Target, a PqqD family protein from Methanothrix: MDTKETIHKCSNIKRRDTGSHLILFSLDTGMLLEFNFTAKFIWDICDGRTVEDIQALYAQEFEIGMDDAKSDVEDIIQILKTKGYVS

Starting antibody Fv, with heavy chain (HC) and light chain (LC) each numbered sequentially: VH: QVHLQQSGAELLRPGTSVKMSCKASGYSFIRYNMGWTKQRPGHGLEWIGDIIPYNGDTNYNEKFKGKATLTADKSSSTAYMQFSSLTSEDSAIYYCARIKPKYFIIPTFDYWGQGTSVTVSS VL: DIILTQDELSNPVTSGESVSISCRSSKSAVNYGGYTSLNWFLQRPGQSPQLLIYLASKRFSGVSDRFSGSGSGTDFTLEISRVKAEDVGVYYCQQTLGGLSTFGGGTKLEIK

This is the structural model for those sequences.
């Protein structure tokens, strides 16, 4: 994944916070996905940031090394892209 | 090296309470959930609940609501479970287990503590 | 609640043979994202459970390739090839759909 790529939230996404979880519903695709607290963190900070910056924020927030942060963030961002939540 | 160290065995009287601990090491405590299970002889494994140490949120098996209380102390990387109003039915081995988070709700209980034996005698 | 049913093995298994352990779920274990929330554990005598398989078919780090998981929906199988003495214990399946977990009753593996 290109870590210098800037992530943008797609329009027409409804957000519902269920406490520790995050539900995203795309009005364009009709898809509903439920995300855990780590994916919720990424969603809440990703707009207008590079993948590299998201990885750094994630590593700091969860007190982990950059290799683990890269793995988690790349997995989550790839799903968000494939499912039409970010570009 | 991921390790979960549980508190020692407890011998207790009916009607009392117990608080047991699970100290985590070798990983970021706040990145994972901590789950708790009960194992009675002949009854297999039973999920009690889990906690998110990052924010303190809990999720309980309905059977244990009001019975079990889960807490976590981020500064000591320690999760706690308190059982109230003990009966002989509570005599069991109790395990903590780390729950690997996933971007979806797919809990994976990957590393387990050694167990805390609780005996409630009349 | 989702009930997981595990069958008993009728007899001790001969060392070096293969064995299949079944787990049947009262409801589909597939979540919104299409992932199967089904785990397998081994509990050796006197030890805590250890994770073998997650997501129905993925081996956990350090687990021998003699263990493989398969199935989807409601019917799941753990296969153990070339059974060794170290494989003795109780095997549990676990579902974690919606963050609410249940375990199967366990399947005891003995070697003669």
């Amino acid at each position: 994944m290109d870590t210098k790529e800037t992530i943008h939230k797609c329009s027409n996404i409804k957000r519902r916070d269920t406490g520790s979880h995050l539900i995203l519903f795309s009005l364009d695709t009709g898809m509903l996905l439920e995300f855990n607290f780590t994916a919720k963190f990424i969603w809440d900070i990703c707009d207008g940031r590079t993948v590299e910056d998201i990885q750094a924020l994630y590593a700091q927030e969860f007190e982990i090394g950059m290799d683990d942060a890269k793995s988690d963030v790349e997995d989550i961002i790839q799903i968000l892209k494939t499912k039409g939540y970010v570009s | 090296q991921v390790h979960l160290q549980q508190s020692g065995a407890e011998l207790l009287r009916p009607g009392t309470s117990v608080k047991m601990s699970c100290k985590a090491s070798g990983y970021s405590f706040i990145r994972y959930n901590m789950g708790w299970t009960k194992q009675r002889p002949g009854h297999g494994l039973e999920w009690i609940g889990d906690i998110i140490p990052y924010n303190g949120d809990t999720n309980y098996n309905e059977k244990f609501k009001g019975k079990a209380t889960l807490t976590a102390d981020k500064s000591s990387s320690t999760a706690y479970m308190q059982f109230s109003s003990l009966t002989s039915e509570d005599s069991a081995i109790y395990y903590c287990a780390r729950i690997k988070p996933k971007y979806f709700i797919i809990p994976t209980f990957d590393y387990w503590g050694q167990g805390t034996s609780v005996t409630v005698s009349s | 609640d989702i009930i997981l049913t595990q069958d008993e093995l009728s007899n001790p298994v001969t060392s070096g043979e293969s064995v299949s352990i079944s787990c049947r779920s009262s409801k589909s274990a597939v979540n919104y994202g299409g992932y199967t929330s089904l785990n397998w554990f081994l509990q050796r005598p006197g030890q805590s459970p250890q994770l073998l398989i997650y997501l129905a078919s993925k081996r956990f780090s350090g687990v021998s390739d003699r263990f493989s998981g398969s199935g989807s929906g409601t019917d799941f199988t753990l296969e153990i090839s070339r059974v060794k003495a170290e494989d003795v214990g109780v095997y549990y399946c676990q579902q974690t759909l919606g963050g609410l977990s249940t375990f199967g009753g366990g399947t005891k593996l003995e070697i003669k």

Every structure and binding effect here is a computational prediction, not a measurement.

## Mutant 1

Problem: Characterise the predicted effect of HC Y54->W + HC N55->Y + LC Y35->Q on binding.

Solution: Predicted binding suffers badly. In CDR-H2, HC Y54 originally rests against target F37, E61 and F62 and hydrogen-bonds to E61. HC N55 grazes target S20, while LC Y35 makes no lasting contact. The mutant cannot be placed reliably on the target. Enlarging adjacent residues may crowd the loop, but no substitution can be singled out.

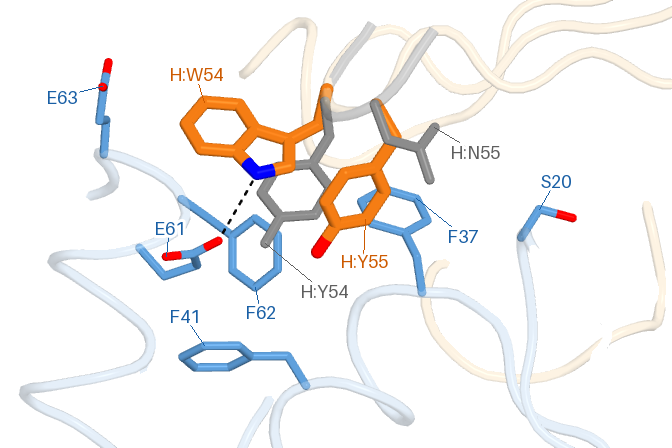
HC Y54->W + HC N55->Y near target S20, F37, E61 and F62, with old side chains gray, new ones orange and target residues blue. Each close-up shows one of several predicted models, with close polar atoms joined by dashes; the text goes by what most predictions agree on, which may be fewer bonds.

## Mutant 2

Problem: Judge HC I30->M + HC I52->F + HC Y54->Q: does predicted binding drop?

Solution: Yes, it is predicted to drop sharply. In the starting design, HC I30 in CDR-H1 lies against target F62 and E63, and HC I52 in CDR-H2 against S20 and F37. With both replaced alongside HC Y54, no dependable pose emerges, and the cause remains unresolved.

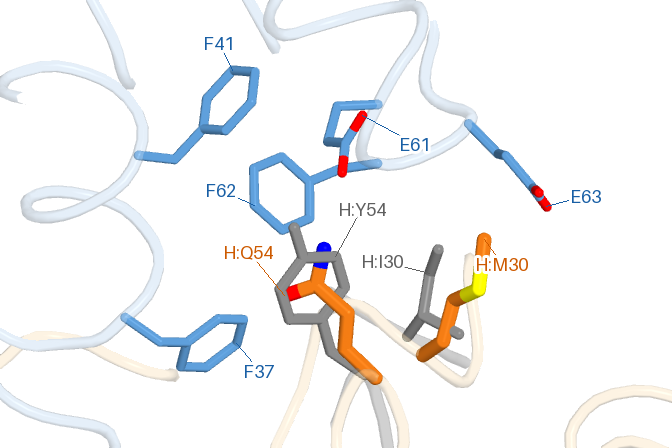
HC Y54->Q + HC I30->M, laid onto the earlier pose, near target F37, E61, F62 and E63.

## Mutant 3

Problem: Predict the consequence of HC Y54->L alone for target engagement.

Solution: Weaker engagement is predicted, again with an uncertain pose. Leucine is hydrophobic but cannot hydrogen-bond to target E61 through its side chain, which suggests this position needs a polar group. The starting design remains the running best.

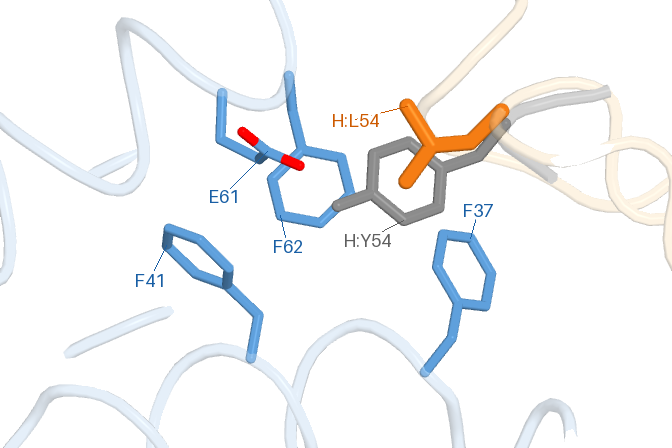
HC Y54->L beside target F37, E61 and F62.

## Mutant 4

Problem: Is HC P101->S, in CDR-H3, predicted to bind more tightly or more loosely than the running best?

Solution: Much more tightly, by prediction. The proline only brushes target N36 and T38. Serine makes a backbone hydrogen bond to N36, and neighbouring HC K102 now touches target D75. Removing the proline ring frees a backbone NH and relaxes the loop, which plausibly lets it settle onto the target. This becomes the running best.

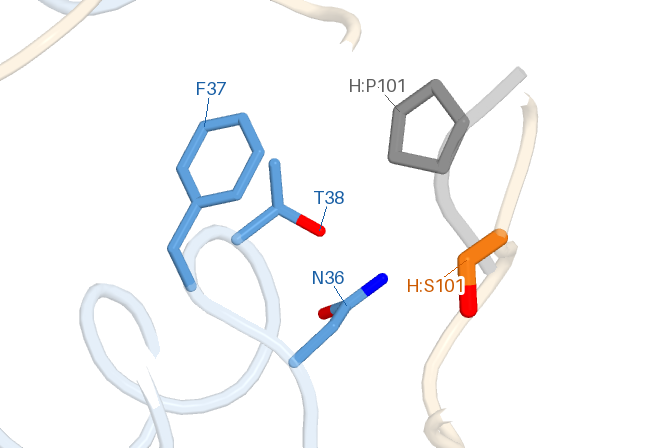
HC P101->S beside target N36, F37 and T38.

## Mutant 5

Problem: Would HC R31->M, in CDR-H1, be predicted to bind less well than the running best?

Solution: Yes, weaker binding is predicted. Arginine touches target I64 and forms a salt bridge with D72. Methionine keeps I64 and adds T38, Y58 and F62, but has no charge. HC K102 takes over the bridge while leaving target D75, and HC I30 loses target E63. Broader packing apparently cannot replace a positive charge here.

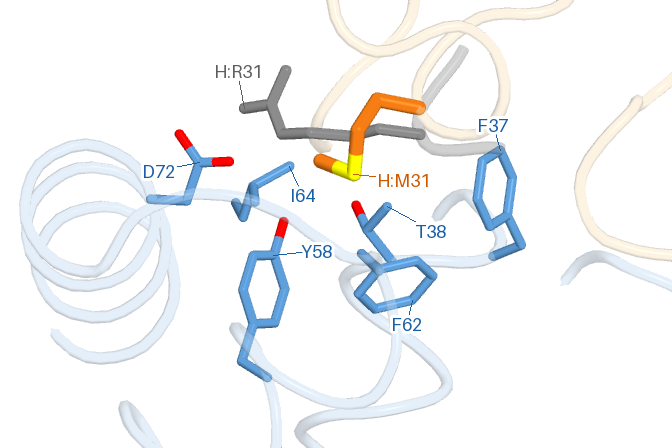
HC R31->M among target T38, Y58, F62, I64 and D72.

## Mutant 6

Problem: Characterise the effect of HC Y103->R, in CDR-H3.

Solution: Predicted binding suffers. Both residues form a main-chain hydrogen bond with target N36 and contact I76 and I79, and arginine even adds a salt bridge to D75. The contacts alone do not explain the loss; perhaps these isoleucines prefer an aromatic ring to a charged neighbour.

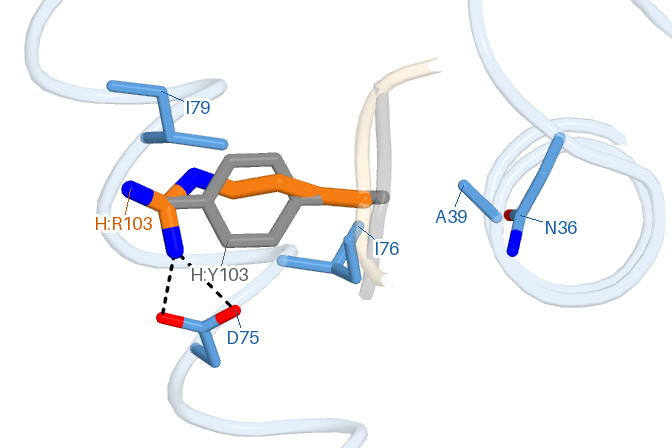
HC Y103->R beside target N36, D75, I76 and I79.

## Mutant 7

Problem: Judge HC Y32->R + HC F104->I + LC G33->R: does predicted binding drop?

Solution: Yes, it drops in the prediction. HC 32 merely skims target F37 either way. HC F104 covers target L33, F35 and I79, whereas isoleucine misses L33. In CDR-L1, LC R33 reaches target L32 and the G30 backbone, where glycine only grazed L33. Hydrogen bonds shift too: HC K102 and Y103 gain them to target T38 and D72, while HC S28 and S101 lose theirs to F62 and N36. No single substitution can be blamed.

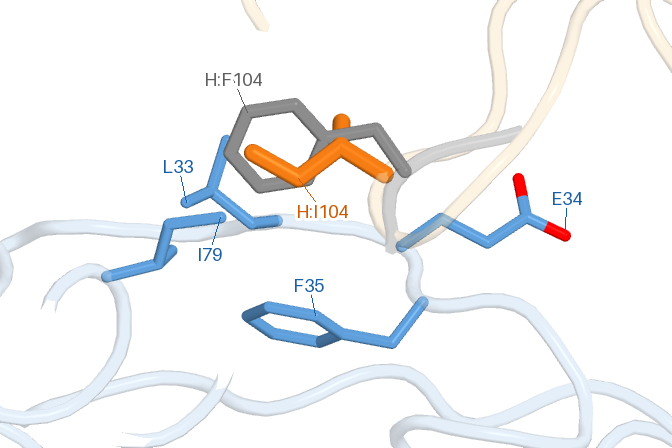
HC F104->I beside target L33, F35 and I79.

## Mutant 8

Problem: Predict the consequence of LC Y32->H, in CDR-L1.

Solution: Little change in engagement is expected. Tyrosine leans on target L32, while the smaller histidine hardly reaches L32 or L33. This contact seems to contribute little, and the running best keeps tyrosine.

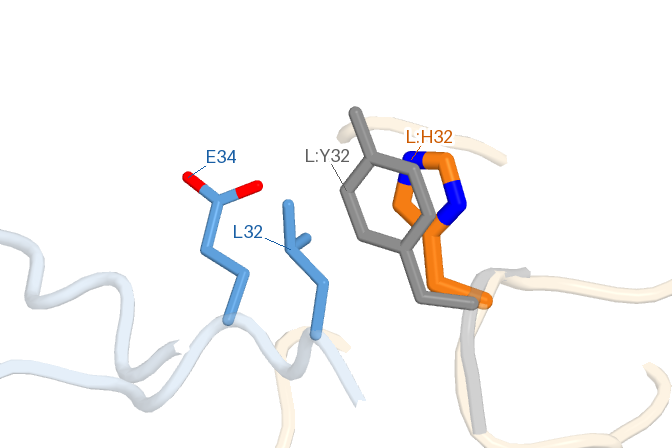
LC Y32->H near target L32 and E34.

## Mutant 9

Problem: Is HC N55->W predicted to be a tighter or looser binder than the running best?

Solution: Far looser, according to the prediction. In the running best, this asparagine hydrogen-bonds to target S20. Tryptophan gives that up to lie against F37. A small polar residue seems to suit this CDR-H2 position better than a bulky ring, consistent with mutant 1.

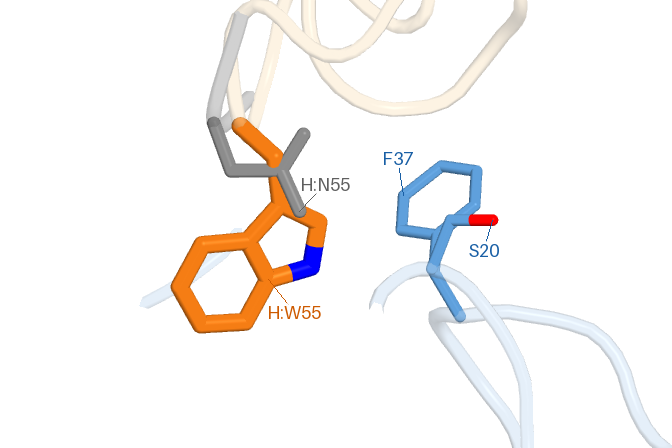
HC N55->W near target S20 and F37.

## Mutant 10

Problem: Would weaker binding be expected from HC I52->L?

Solution: Yes, weaker binding is predicted. Both isomers contact target F37, though HC K102 slips away from target D75. The local contacts offer no explanation; isoleucine's branching close to the backbone may simply fit better.

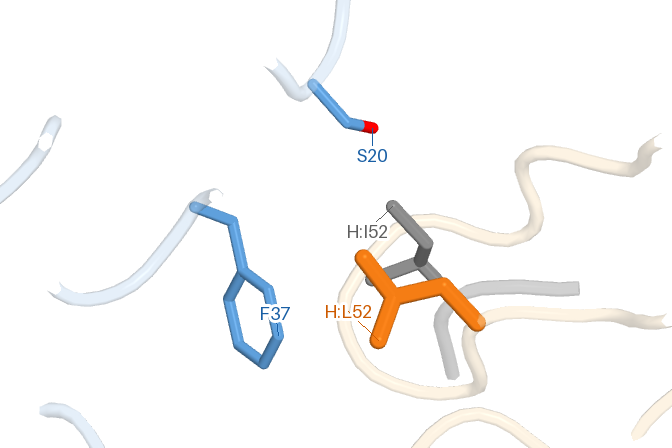
HC I52->L near target S20 and F37.

## Mutant 11

Problem: Characterise the effect of HC I105->Y, in CDR-H3.

Solution: Predicted binding improves. Tyrosine retains isoleucine's contacts with target H21, E34, F35 and N36 and adds a main-chain hydrogen bond with E34. The ring may seat the loop better along this target strand. Meanwhile, HC N55 and D57 lose their hydrogen bonds to target S20, which HC N59 now touches. The substitution joins the running best.

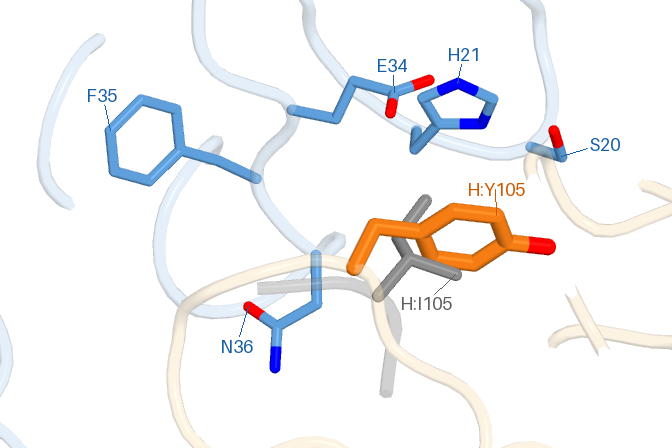
HC I105->Y beside target H21, E34, F35 and N36.

## Mutant 12

Problem: Judge HC R31->K + HC D57->Y + LC G33->N: does predicted binding drop?

Solution: No, it is predicted to climb. HC K31 preserves the salt bridge to target D72 and the I64 contact, trading F62 for Y58. HC Y57 lies on the target loop at G19 and S20, which aspartate by now scarcely reaches. LC N33 meets target L33 and hydrogen-bonds to the E34 backbone, where glycine offered almost nothing. HC N59 and Y105 lose touch with target S20 and N36, respectively. The credit cannot be divided, and all three substitutions carry forward.

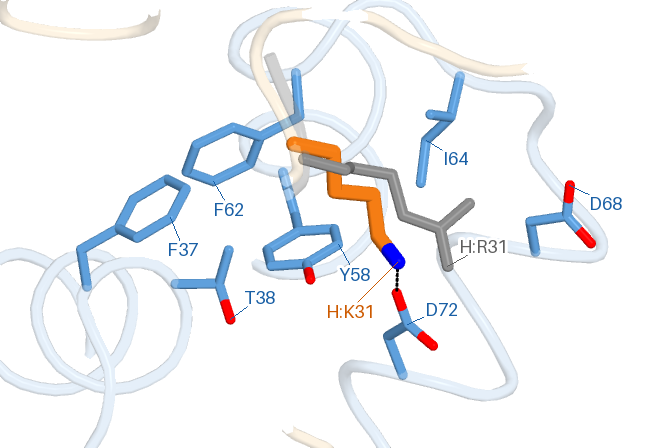
HC R31->K among target Y58, F62, I64 and D72.

## Mutant 13

Problem: Predict the consequence of HC F104->Y.

Solution: Predicted engagement stays about the same. Tyrosine keeps target F35 and I79 but loses L33, so that contact looks dispensable. The hydroxyl brings no evident benefit to this hydrophobic patch, and phenylalanine stays.

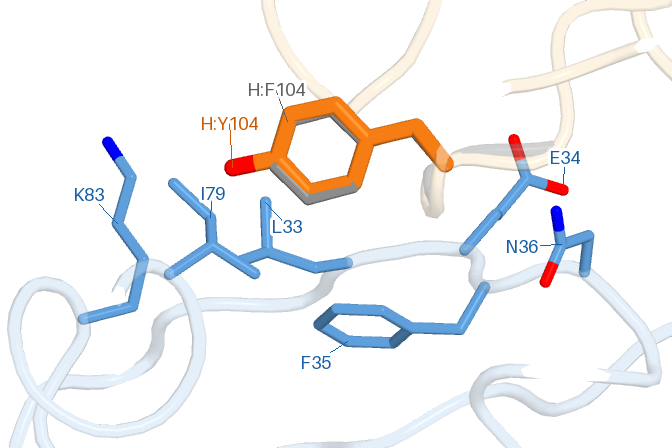
HC F104->Y near target L33, F35, I79 and K83.

## Mutant 14

Problem: Does HC S28->Y + HC Y57->F + HC Y103->W tighten or loosen predicted binding?

Solution: Neither; predicted binding is about the same. HC 28 exchanges its hydrogen bond with the target F62 backbone for packing on I64, and HC F57 keeps target G19 and S20. HC W103 leaves target I79, spreads over T38, A39, I42, Y58 and D72, and hydrogen-bonds to D75. HC K102 gains a salt bridge to target D72, but HC S101 loses its bonds to N36 and HC K31 leaves Y58. Gains and losses may cancel, and the running best stands.

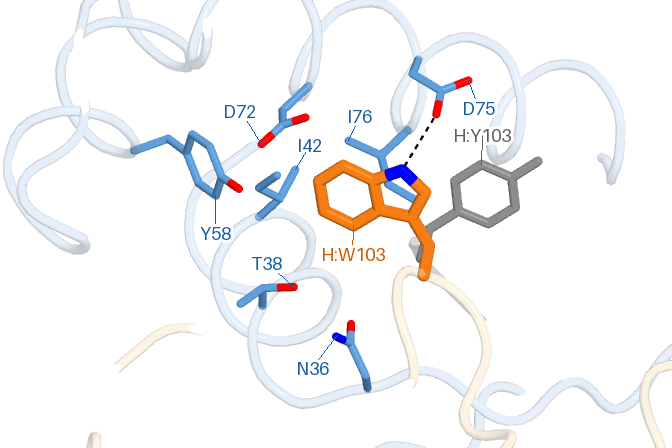
HC Y103->W among target N36, T38, I42, Y58, D72, D75 and I76.

## Mutant 15

Problem: Would HC Y54->N be expected to bind less well than the running best?

Solution: No, comparable binding is predicted. Asparagine packs only on target F37, yet preserves the hydrogen bond to E61. HC K31 picks up target F62, and HC Y105 regains N36. Set beside leucine, tried in an earlier background, this suggests the hydrogen bond matters more than the ring. The running best keeps tyrosine.

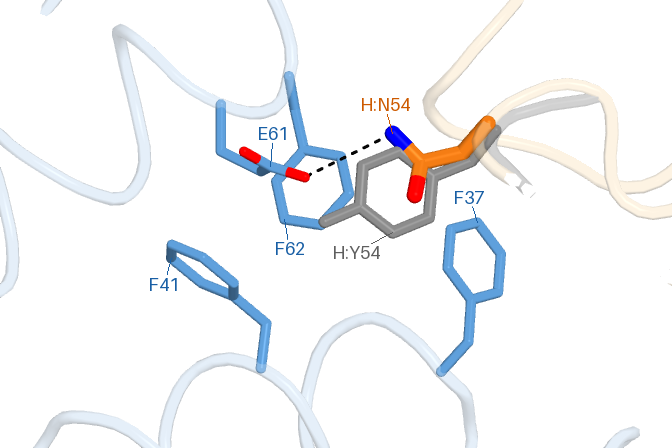
HC Y54->N beside target F37, E61 and F62.

## What the target wants

The best design is mutant 12, carrying HC R31->K + HC D57->Y + HC P101->S + HC I105->Y + LC G33->N. It has a confidently modelled interface and is predicted to bind far better than the start.

Final sequence: VH: QVHLQQSGAELLRPGTSVKMSCKASGYSFIKYNMGWTKQRPGHGLEWIGDIIPYNGYTNYNEKFKGKATLTADKSSSTAYMQFSSLTSEDSAIYYCARIKSKYFYIPTFDYWGQGTSVTVSS VL: DIILTQDELSNPVTSGESVSISCRSSKSAVNYNGYTSLNWFLQRPGQSPQLLIYLASKRFSGVSDRFSGSGSGTDFTLEISRVKAEDVGVYYCQQTLGGLSTFGGGTKLEIK

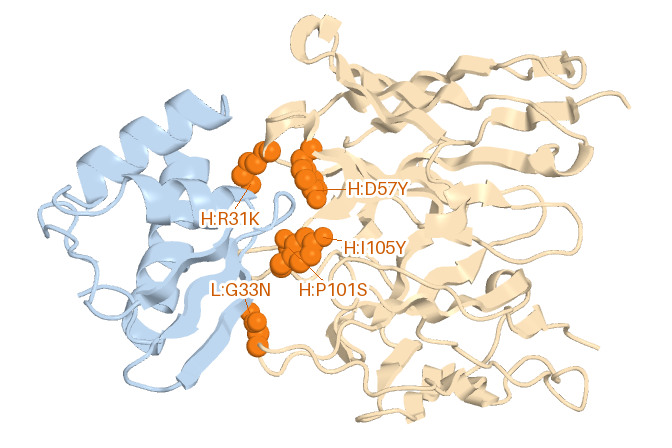
The final complex, with the target pale blue, the binder pale orange and side chains that differ from the start as orange spheres.

The predictions favor a CDR-H3 that hydrogen-bonds along target E34 and N36, with serine at HC 101 and tyrosine at HC 105. Aromatic residues at HC 103 and 104 cover the hydrophobic patch of target F35, I76 and I79.

Around this core, they favor a positive charge at HC 31 facing target D72, isoleucine at HC 52 against F37, and tyrosine or asparagine at HC 54 bonding to E61. HC Y57 and LC N33 add contacts, though their benefit is seen only together with HC K31.

They disfavor proline at HC 101, methionine at HC 31, leucine at HC 52 or 54, tryptophan at HC 55 and arginine at HC 103. Extra packing or a new salt bridge does not by itself ensure better predicted binding.